# Exploring a nanobody's interface with a GreA/GreB domain protein

The starting design is a nanobody whose CDR2 and CDR3 loops rest against strands and a neighboring loop of its target, a transcription elongation factor GreA/GreB C-terminal domain-containing protein from the Parcubacteria group. All structures and binding outcomes here are computed, not measured.

Target sequence: MNQTLAHNIQNNSIAIGDWAQVKMPDGSIREFTLASPQEINPSQGKISNESPIGKALWGHVAGDICQYRVGPNSRELLILQVKKA

Starting nanobody: QVQLQESGGGLVQAGGSLRLSCAASGRNFRSYAYGWFRQAPGTEREFVAAIAWLFGVTYYADSVKGRFTISIDKAKNTVYLQMNSLKPEDTAVYYCAAGKRVFGPEGWTYWGQGTQVTVSS

Residues are numbered sequentially along each chain, not by an antibody scheme. In CDR2, A52, F55, V57 and Y59 together cover target I65, E76, L78 and L80. In CDR3, R101 forms a salt bridge with target D64, V102 pairs its backbone with target G63, and F103 lies against target A62, G63 and L80. Each mutant is made from, and compared with, the best design so far, called the reference.

## 1. R101Y

What happens when tyrosine replaces R101, which touches target V61 and G63 and pairs with target D64?

The calculation disfavors the mutant and finds no reliable pose for it. Tyrosine has no positive charge, so losing the salt bridge is a likely cause.

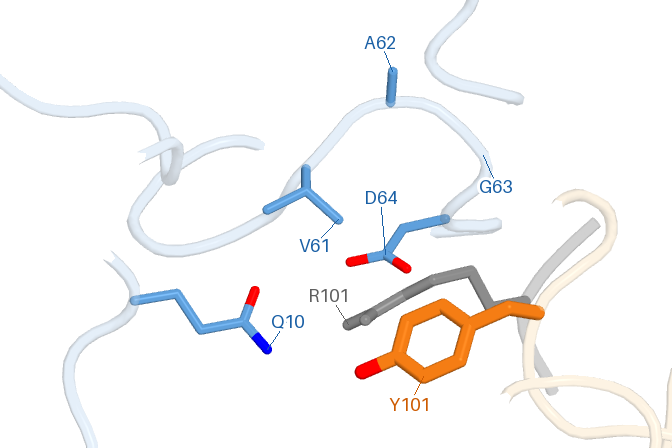
R101Y laid onto the reference pose near target V61, G63 and D64, with the old side chain gray, the new one orange and target residues blue. Dashes in these pictures mark polar contacts in a single prediction; the description keeps to bonds found in a majority of the models.

## 2. F55Q

F55 leans on target E76 and hydrogen-bonds to it through the binder backbone. How does glutamine compare?

It is favored by the calculation, and F55Q enters the reference. Q55 keeps the E76 contacts, reaches target P25 and R75, and bonds to the backbone of target S74. Binder L54 adds a backbone bond to target E76. A side chain capable of hydrogen bonding may suit this polar stretch.

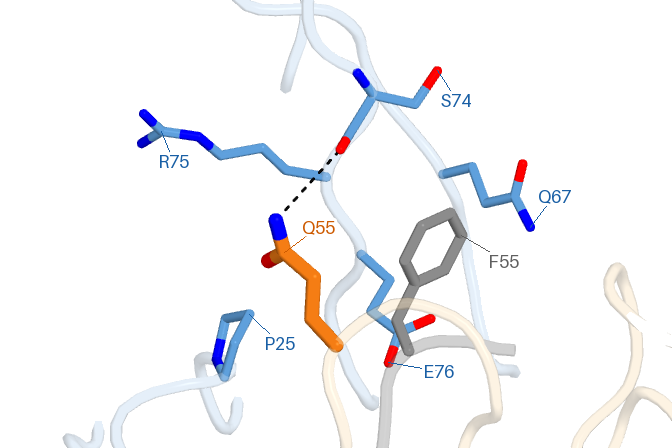
F55Q beside target P25, S74, R75 and E76.

## 3. S31N + L54W + V57H + F103W

S31 has no lasting contact, L54's backbone bonds to target E76, V57 meets target K23, P25, E76 and L78, and F103 covers target A62, G63 and L80. What if all four grow?

The mutant is strongly disfavored and cannot be placed with confidence. Crowding is plausible, though no single mutation can be blamed.

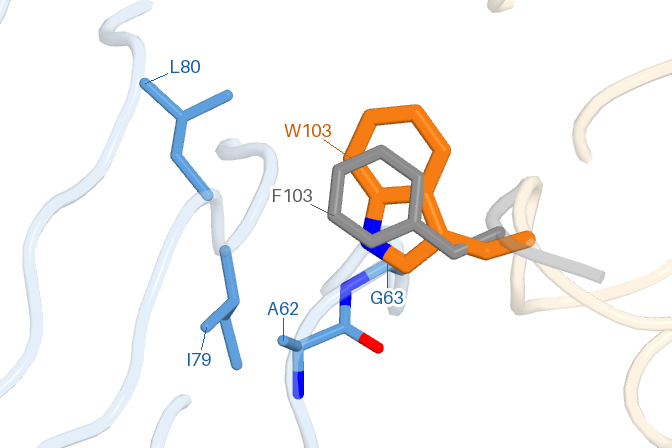
F103W beside target A62, G63, I79 and L80.

## 4. Q55H

How does histidine fare in place of Q55, which touches target P25 and R75 and bonds to target S74 and E76?

The calculation strongly disfavors it, and no dependable pose emerges. In this setting, the ring may be unable to reproduce glutamine's hydrogen-bond geometry.

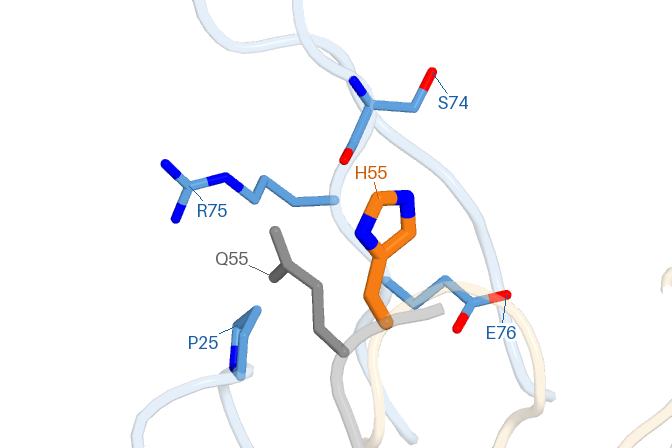
Q55H beside target P25, S74, R75 and E76.

## 5. L54F

L54 engages target E76 through its backbone. Does a phenylalanine side chain make a difference?

The mutation is strongly disfavored, leaving the pose uncertain. Phenylalanine could make the same backbone bond, so the contacts do not explain this result.

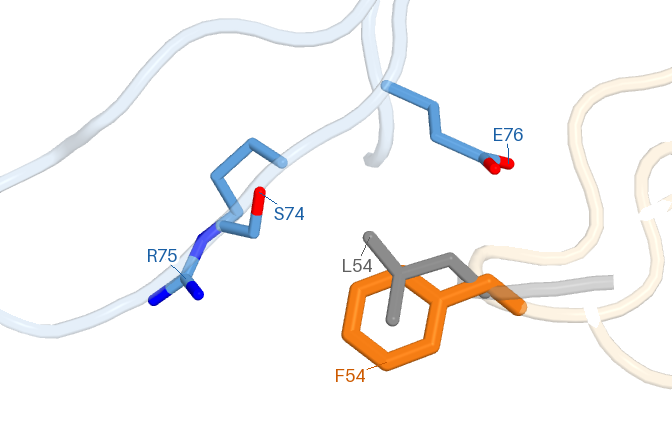
L54F near target S74, R75 and E76.

## 6. Q55F + V102P + E106G + W108Y

Q55 contacts target P25 and S74 through E76, while V102 bonds to target G63 and touches target L78. What follows from changing both, along with E106 and W108, which lack steady contacts?

This combination is strongly disfavored and has no convincing pose. Proline lacks a backbone NH and restricts loop shape, which could disrupt the pairing with target G63. Reversing the earlier gain at 55 may also contribute.

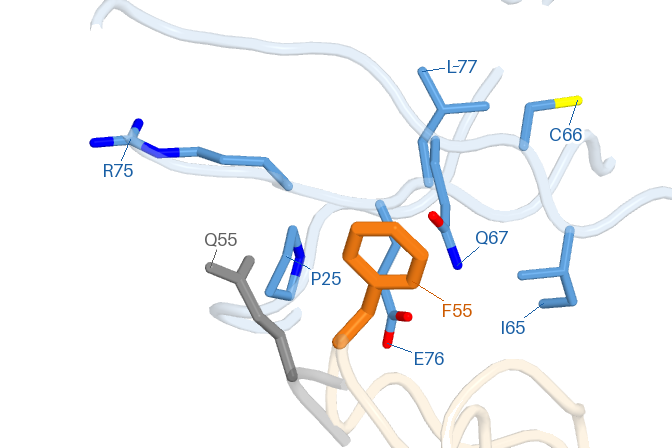
Q55F laid onto the reference pose near target P25, R75 and E76.

## 7. Q55K + Y59F + K100I + R101Y

Q55 bonds to target S74 and E76, Y59 rests on target L78 and L80, K100 pairs its backbone with target I65, and R101 bridges to target D64. How does replacing all four turn out?

The calculation strongly disfavors the mutant and cannot settle its position. R101Y, already disfavored alone, is a suspect, but its share is unknown.

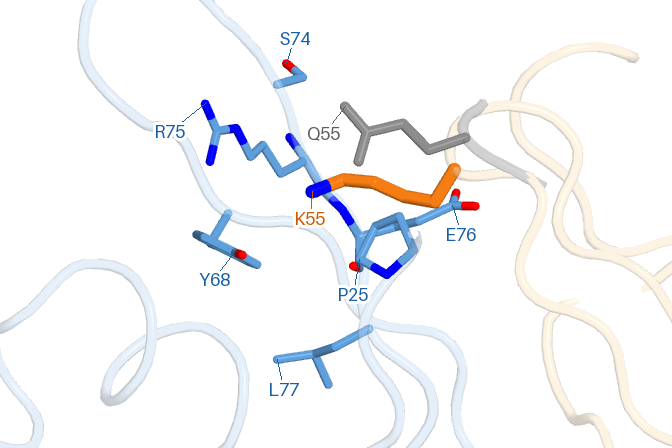
Q55K laid onto the reference pose near target P25, S74, R75 and E76.

## 8. A52E

What does glutamate do in place of A52, which sits against target I65?

It is strongly disfavored, with no trustworthy pose. A longer, charged side chain probably fits poorly against isoleucine, which offers nothing to compensate for burying a carboxylate.

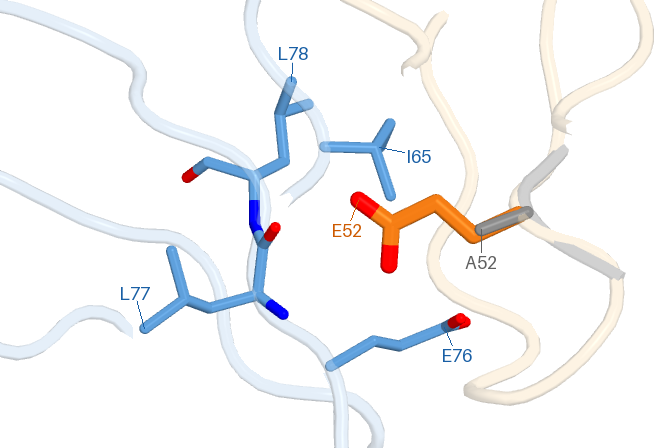
A52E laid onto the reference pose near target I65, E76 and L78.

## 9. K100L

K100 shares a backbone hydrogen bond with target I65. What if it becomes leucine?

The calculation favors this, and K100L joins F55Q in the reference. The I65 bond persists, and binder V57 gains a backbone bond to target E76. Leucine adds no contact of its own, so the benefit may be indirect, perhaps through loop shape.

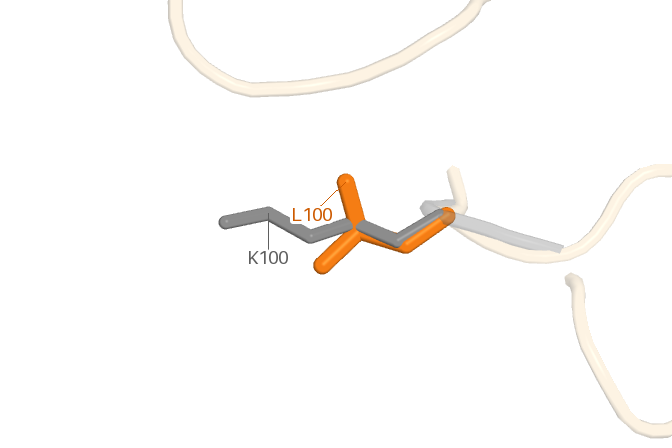
K100L, with no target residue close enough to be drawn.

## 10. G56S + T58V + L100Y

G56, T58 and L100 use their backbones to bond to target E76, K23 and I65, respectively. How do new side chains affect them?

The mutant is disfavored. S56 touches target P25 and bonds to target E76, as does the backbone of binder W53. Y100 keeps its bond and reaches target D64. However, V58 only grazes target K23, L54 loses a contact with target Q67, and Q55 leaves target P25 and R75. The losses seem to outweigh the gains.

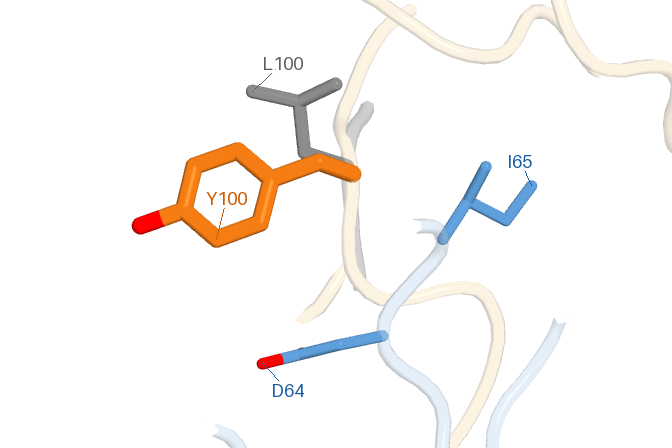
L100Y beside target D64 and I65.

## 11. Q55H

With leucine now at 100, Q55 touches target P25 and R75 and bonds to target E76. How does histidine fare here?

It is again strongly disfavored by the calculation. H55 bonds to target S74 and E76 but loses target P25. Binder L54 leaves target Q67, and V57 loses its bond to target E76 and its contact with target L78. The cost may lie in unsettling these neighbors.

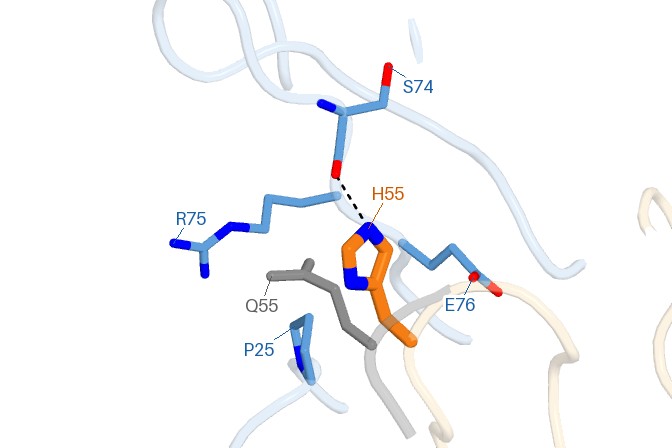
Q55H near target P25, S74, R75 and E76.

## 12. F103Y

What comes of adding a hydroxyl to F103, the ring against target A62, G63 and L80?

The calculation strongly disfavors it and yields no reliable placement. The reference's orientation may leave the hydroxyl without room or a partner.

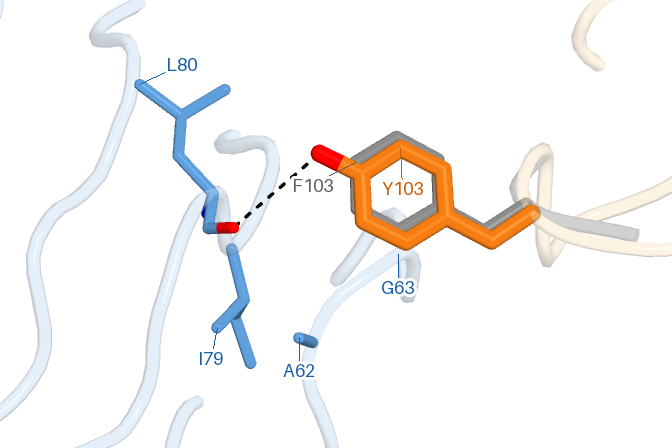
F103Y beside target A62, G63, I79 and L80.

## 13. A52N + V57F + L100Y

A52 touches target I65, L100 pairs with that residue's backbone, and V57 lies among target K23, P25, E76 and L78. What is the effect of enlarging all three?

The mutant is strongly disfavored, and its pose is unresolved. Polarity at 52 or bulk at 57 could be responsible, but the mutations are not separated.

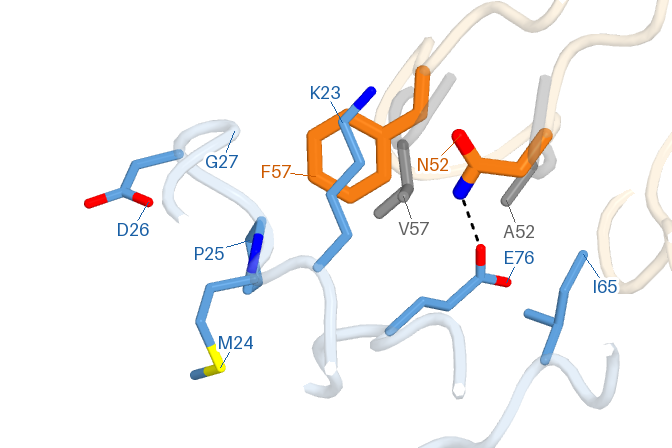
V57F and A52N near target K23, P25, I65 and E76.

## 14. Q55H + F103Y + E106G

Q55 contacts target P25, R75 and E76, F103 covers target A62, G63 and L80, and E106 has no steady partner. What happens when they change together?

The calculation favors the trio, and all three mutations enter the reference. The pose shifts. H55 now lies against target K23, E76, L77 and L78, with hydrogen bonds to the first two. Y103 keeps the ring's contacts and bonds to the backbone of target L80. Binder S31, L54 and L100 gain contacts with target E76, P25 and I65, respectively, while A52 leaves target I65 and L54 leaves target Q67 and S74.

Q55H and F103Y are each strongly disfavored alone on the same background, so the shifted pose probably accommodates what the earlier one cannot. The part played by E106G is not isolated.

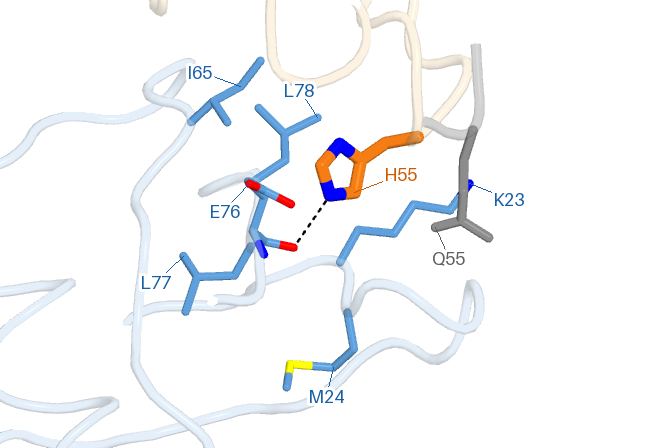
Q55H with the old binder laid onto the new pose, near target K23, E76, L77 and L78.

## 15. S31G + L54Y + L100F + Y103F

S31 bonds to target E76, L54 touches target P25, L100 holds target I65, and Y103 bonds to target L80. How does this set of replacements compare?

It is strongly disfavored. F103 retains its packing but loses the L80 bond, and F100 keeps only its backbone bond. The backbones of G31 and Y54 bond to target Q67 and E76, respectively, while H55 loses target K23 and L78. Undoing contacts that came with the shifted pose is a likely reason.

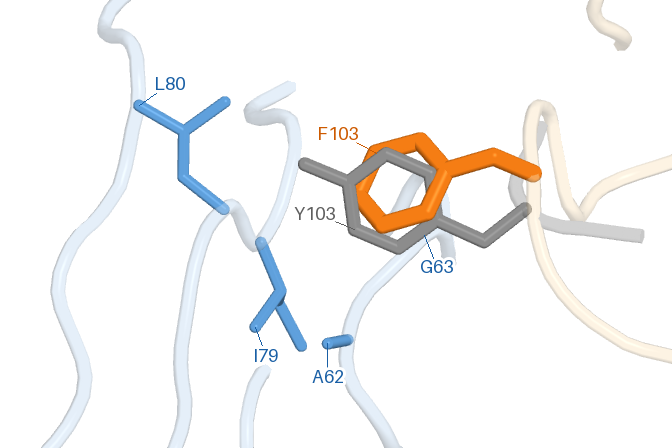
Y103F beside target A62, G63, I79 and L80.

## 16. S31T + A33G + L100K + V102I

S31 bonds to target E76, A33 grazes target I65, L100 both touches and bonds to that isoleucine, and V102 meets target G63 and L78. What do these four mutations bring?

The mutant is favored by the calculation and becomes the reference. T31 touches target E76 without the hydrogen bond, G33 remains marginal, K100 keeps only the backbone bond, and I102 preserves valine's contacts. Binder R101 gains packing against target D64. Isoleucine may fill its space better, but the contacts do not clearly explain the gain or single out a mutation.

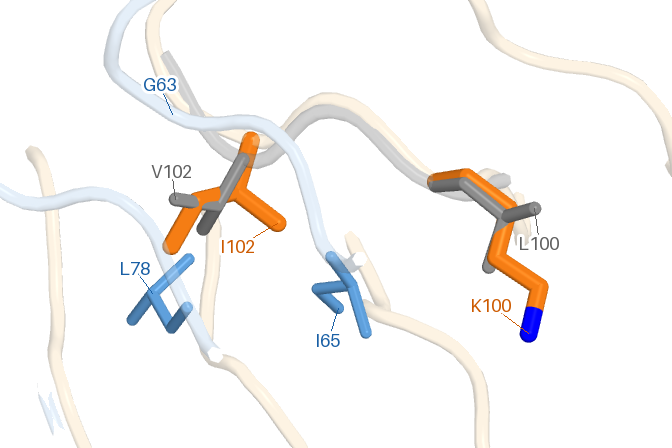
V102I and L100K near target G63, I65 and L78.

## 17. G99A + K100D + I102V

G99 brushes target I65, K100 pairs with its backbone, and I102 contacts target G63 and L78. How does this stretch of CDR3 respond to change?

The calculation strongly disfavors the mutant, with no credible pose. Aspartate might be repelled by nearby target D64, or alanine might restrict a turn that needs glycine.

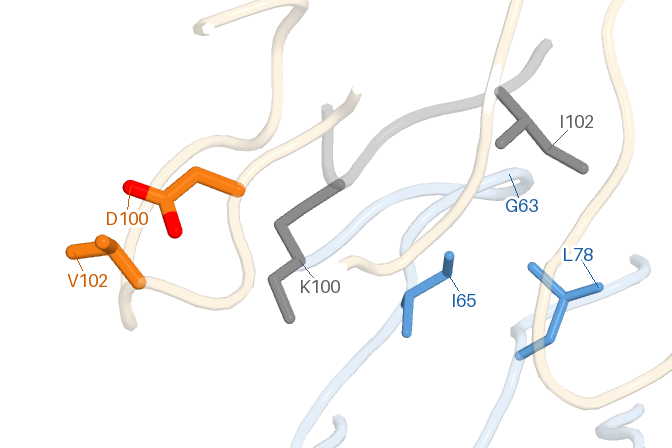
I102V and K100D laid onto the reference pose near target G63, I65 and L78.

## 18. Y32F + V57L + K100Y + Y103N

Y32 skims target I65, V57 rests on target L78 and L80, K100 bonds to target I65, and Y103 spans target A62, G63 and L80. What results from swapping all four?

The mutant is strongly disfavored. F32 stays peripheral, and Y100 adds packing against target I65. N103 bonds to the backbone of target A62, but both it and L57 lose target L80, and I102 stops packing against target G63 and L78. Thinner hydrophobic coverage probably explains the decline.

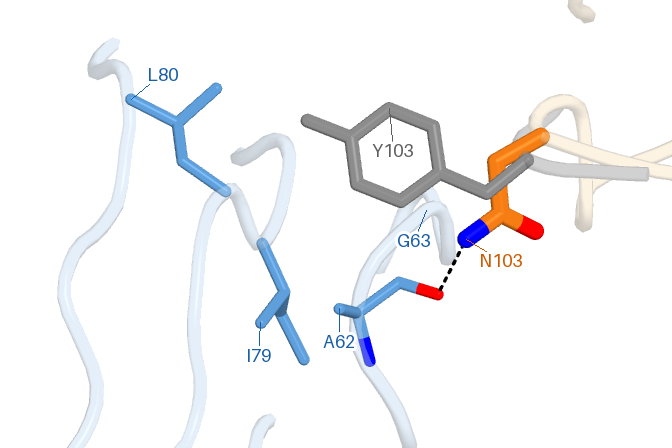
Y103N beside target A62, G63, I79 and L80.

## Which design comes out ahead?

Mutant 16 is the overall best, strongly favored over the start and with a confidently predicted interface. It carries S31T + A33G + F55H + V102I + F103Y + E106G, with position 100 back at lysine.

Final nanobody: QVQLQESGGGLVQAGGSLRLSCAASGRNFRTYGYGWFRQAPGTEREFVAAIAWLHGVTYYADSVKGRFTISIDKAKNTVYLQMNSLKPEDTAVYYCAAGKRIYGPGGWTYWGQGTQVTVSS

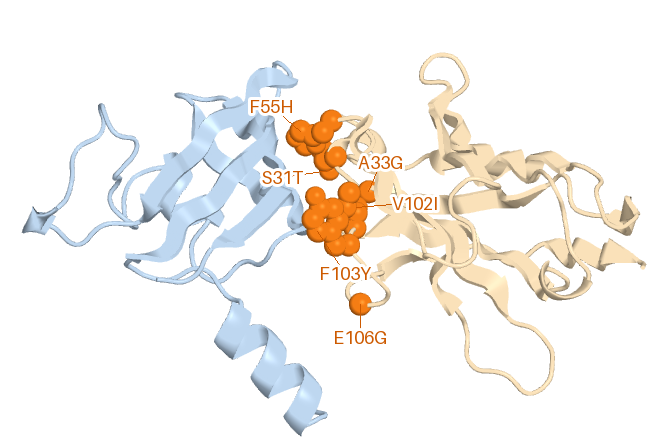
The final complex, with the target pale blue, the binder pale orange and side chains that differ from the start as orange spheres.

## What does this target want from a binder?

The predictions favor a CDR3 whose backbone pairs with target I65 and G63 through positions 100 and 102. Lysine or leucine serves at 100, arginine at 101 supplies the charge for target D64, and a branched hydrophobic residue at 102 covers target L78. Position 103 suits an aromatic ring against target A62, G63 and L80, with tyrosine adding a hydrogen bond in the shifted pose.

In CDR2, they favor leucine at 54 by target P25, a hydrogen-bonding residue at 55 by target E76, and compact valine at 57 over target L78 and L80. Binder H55 and Y103 are favored only as a pair, introduced alongside E106G, so a mutation's value depends on its company.

The predictions argue against glutamate at 52, phenylalanine at 54 and tyrosine at 101, each tested alone before the pose shift. Larger residues at 57, aspartate at 100, proline at 102 and asparagine at 103 also appear unwelcome, though that evidence comes only from combined mutations.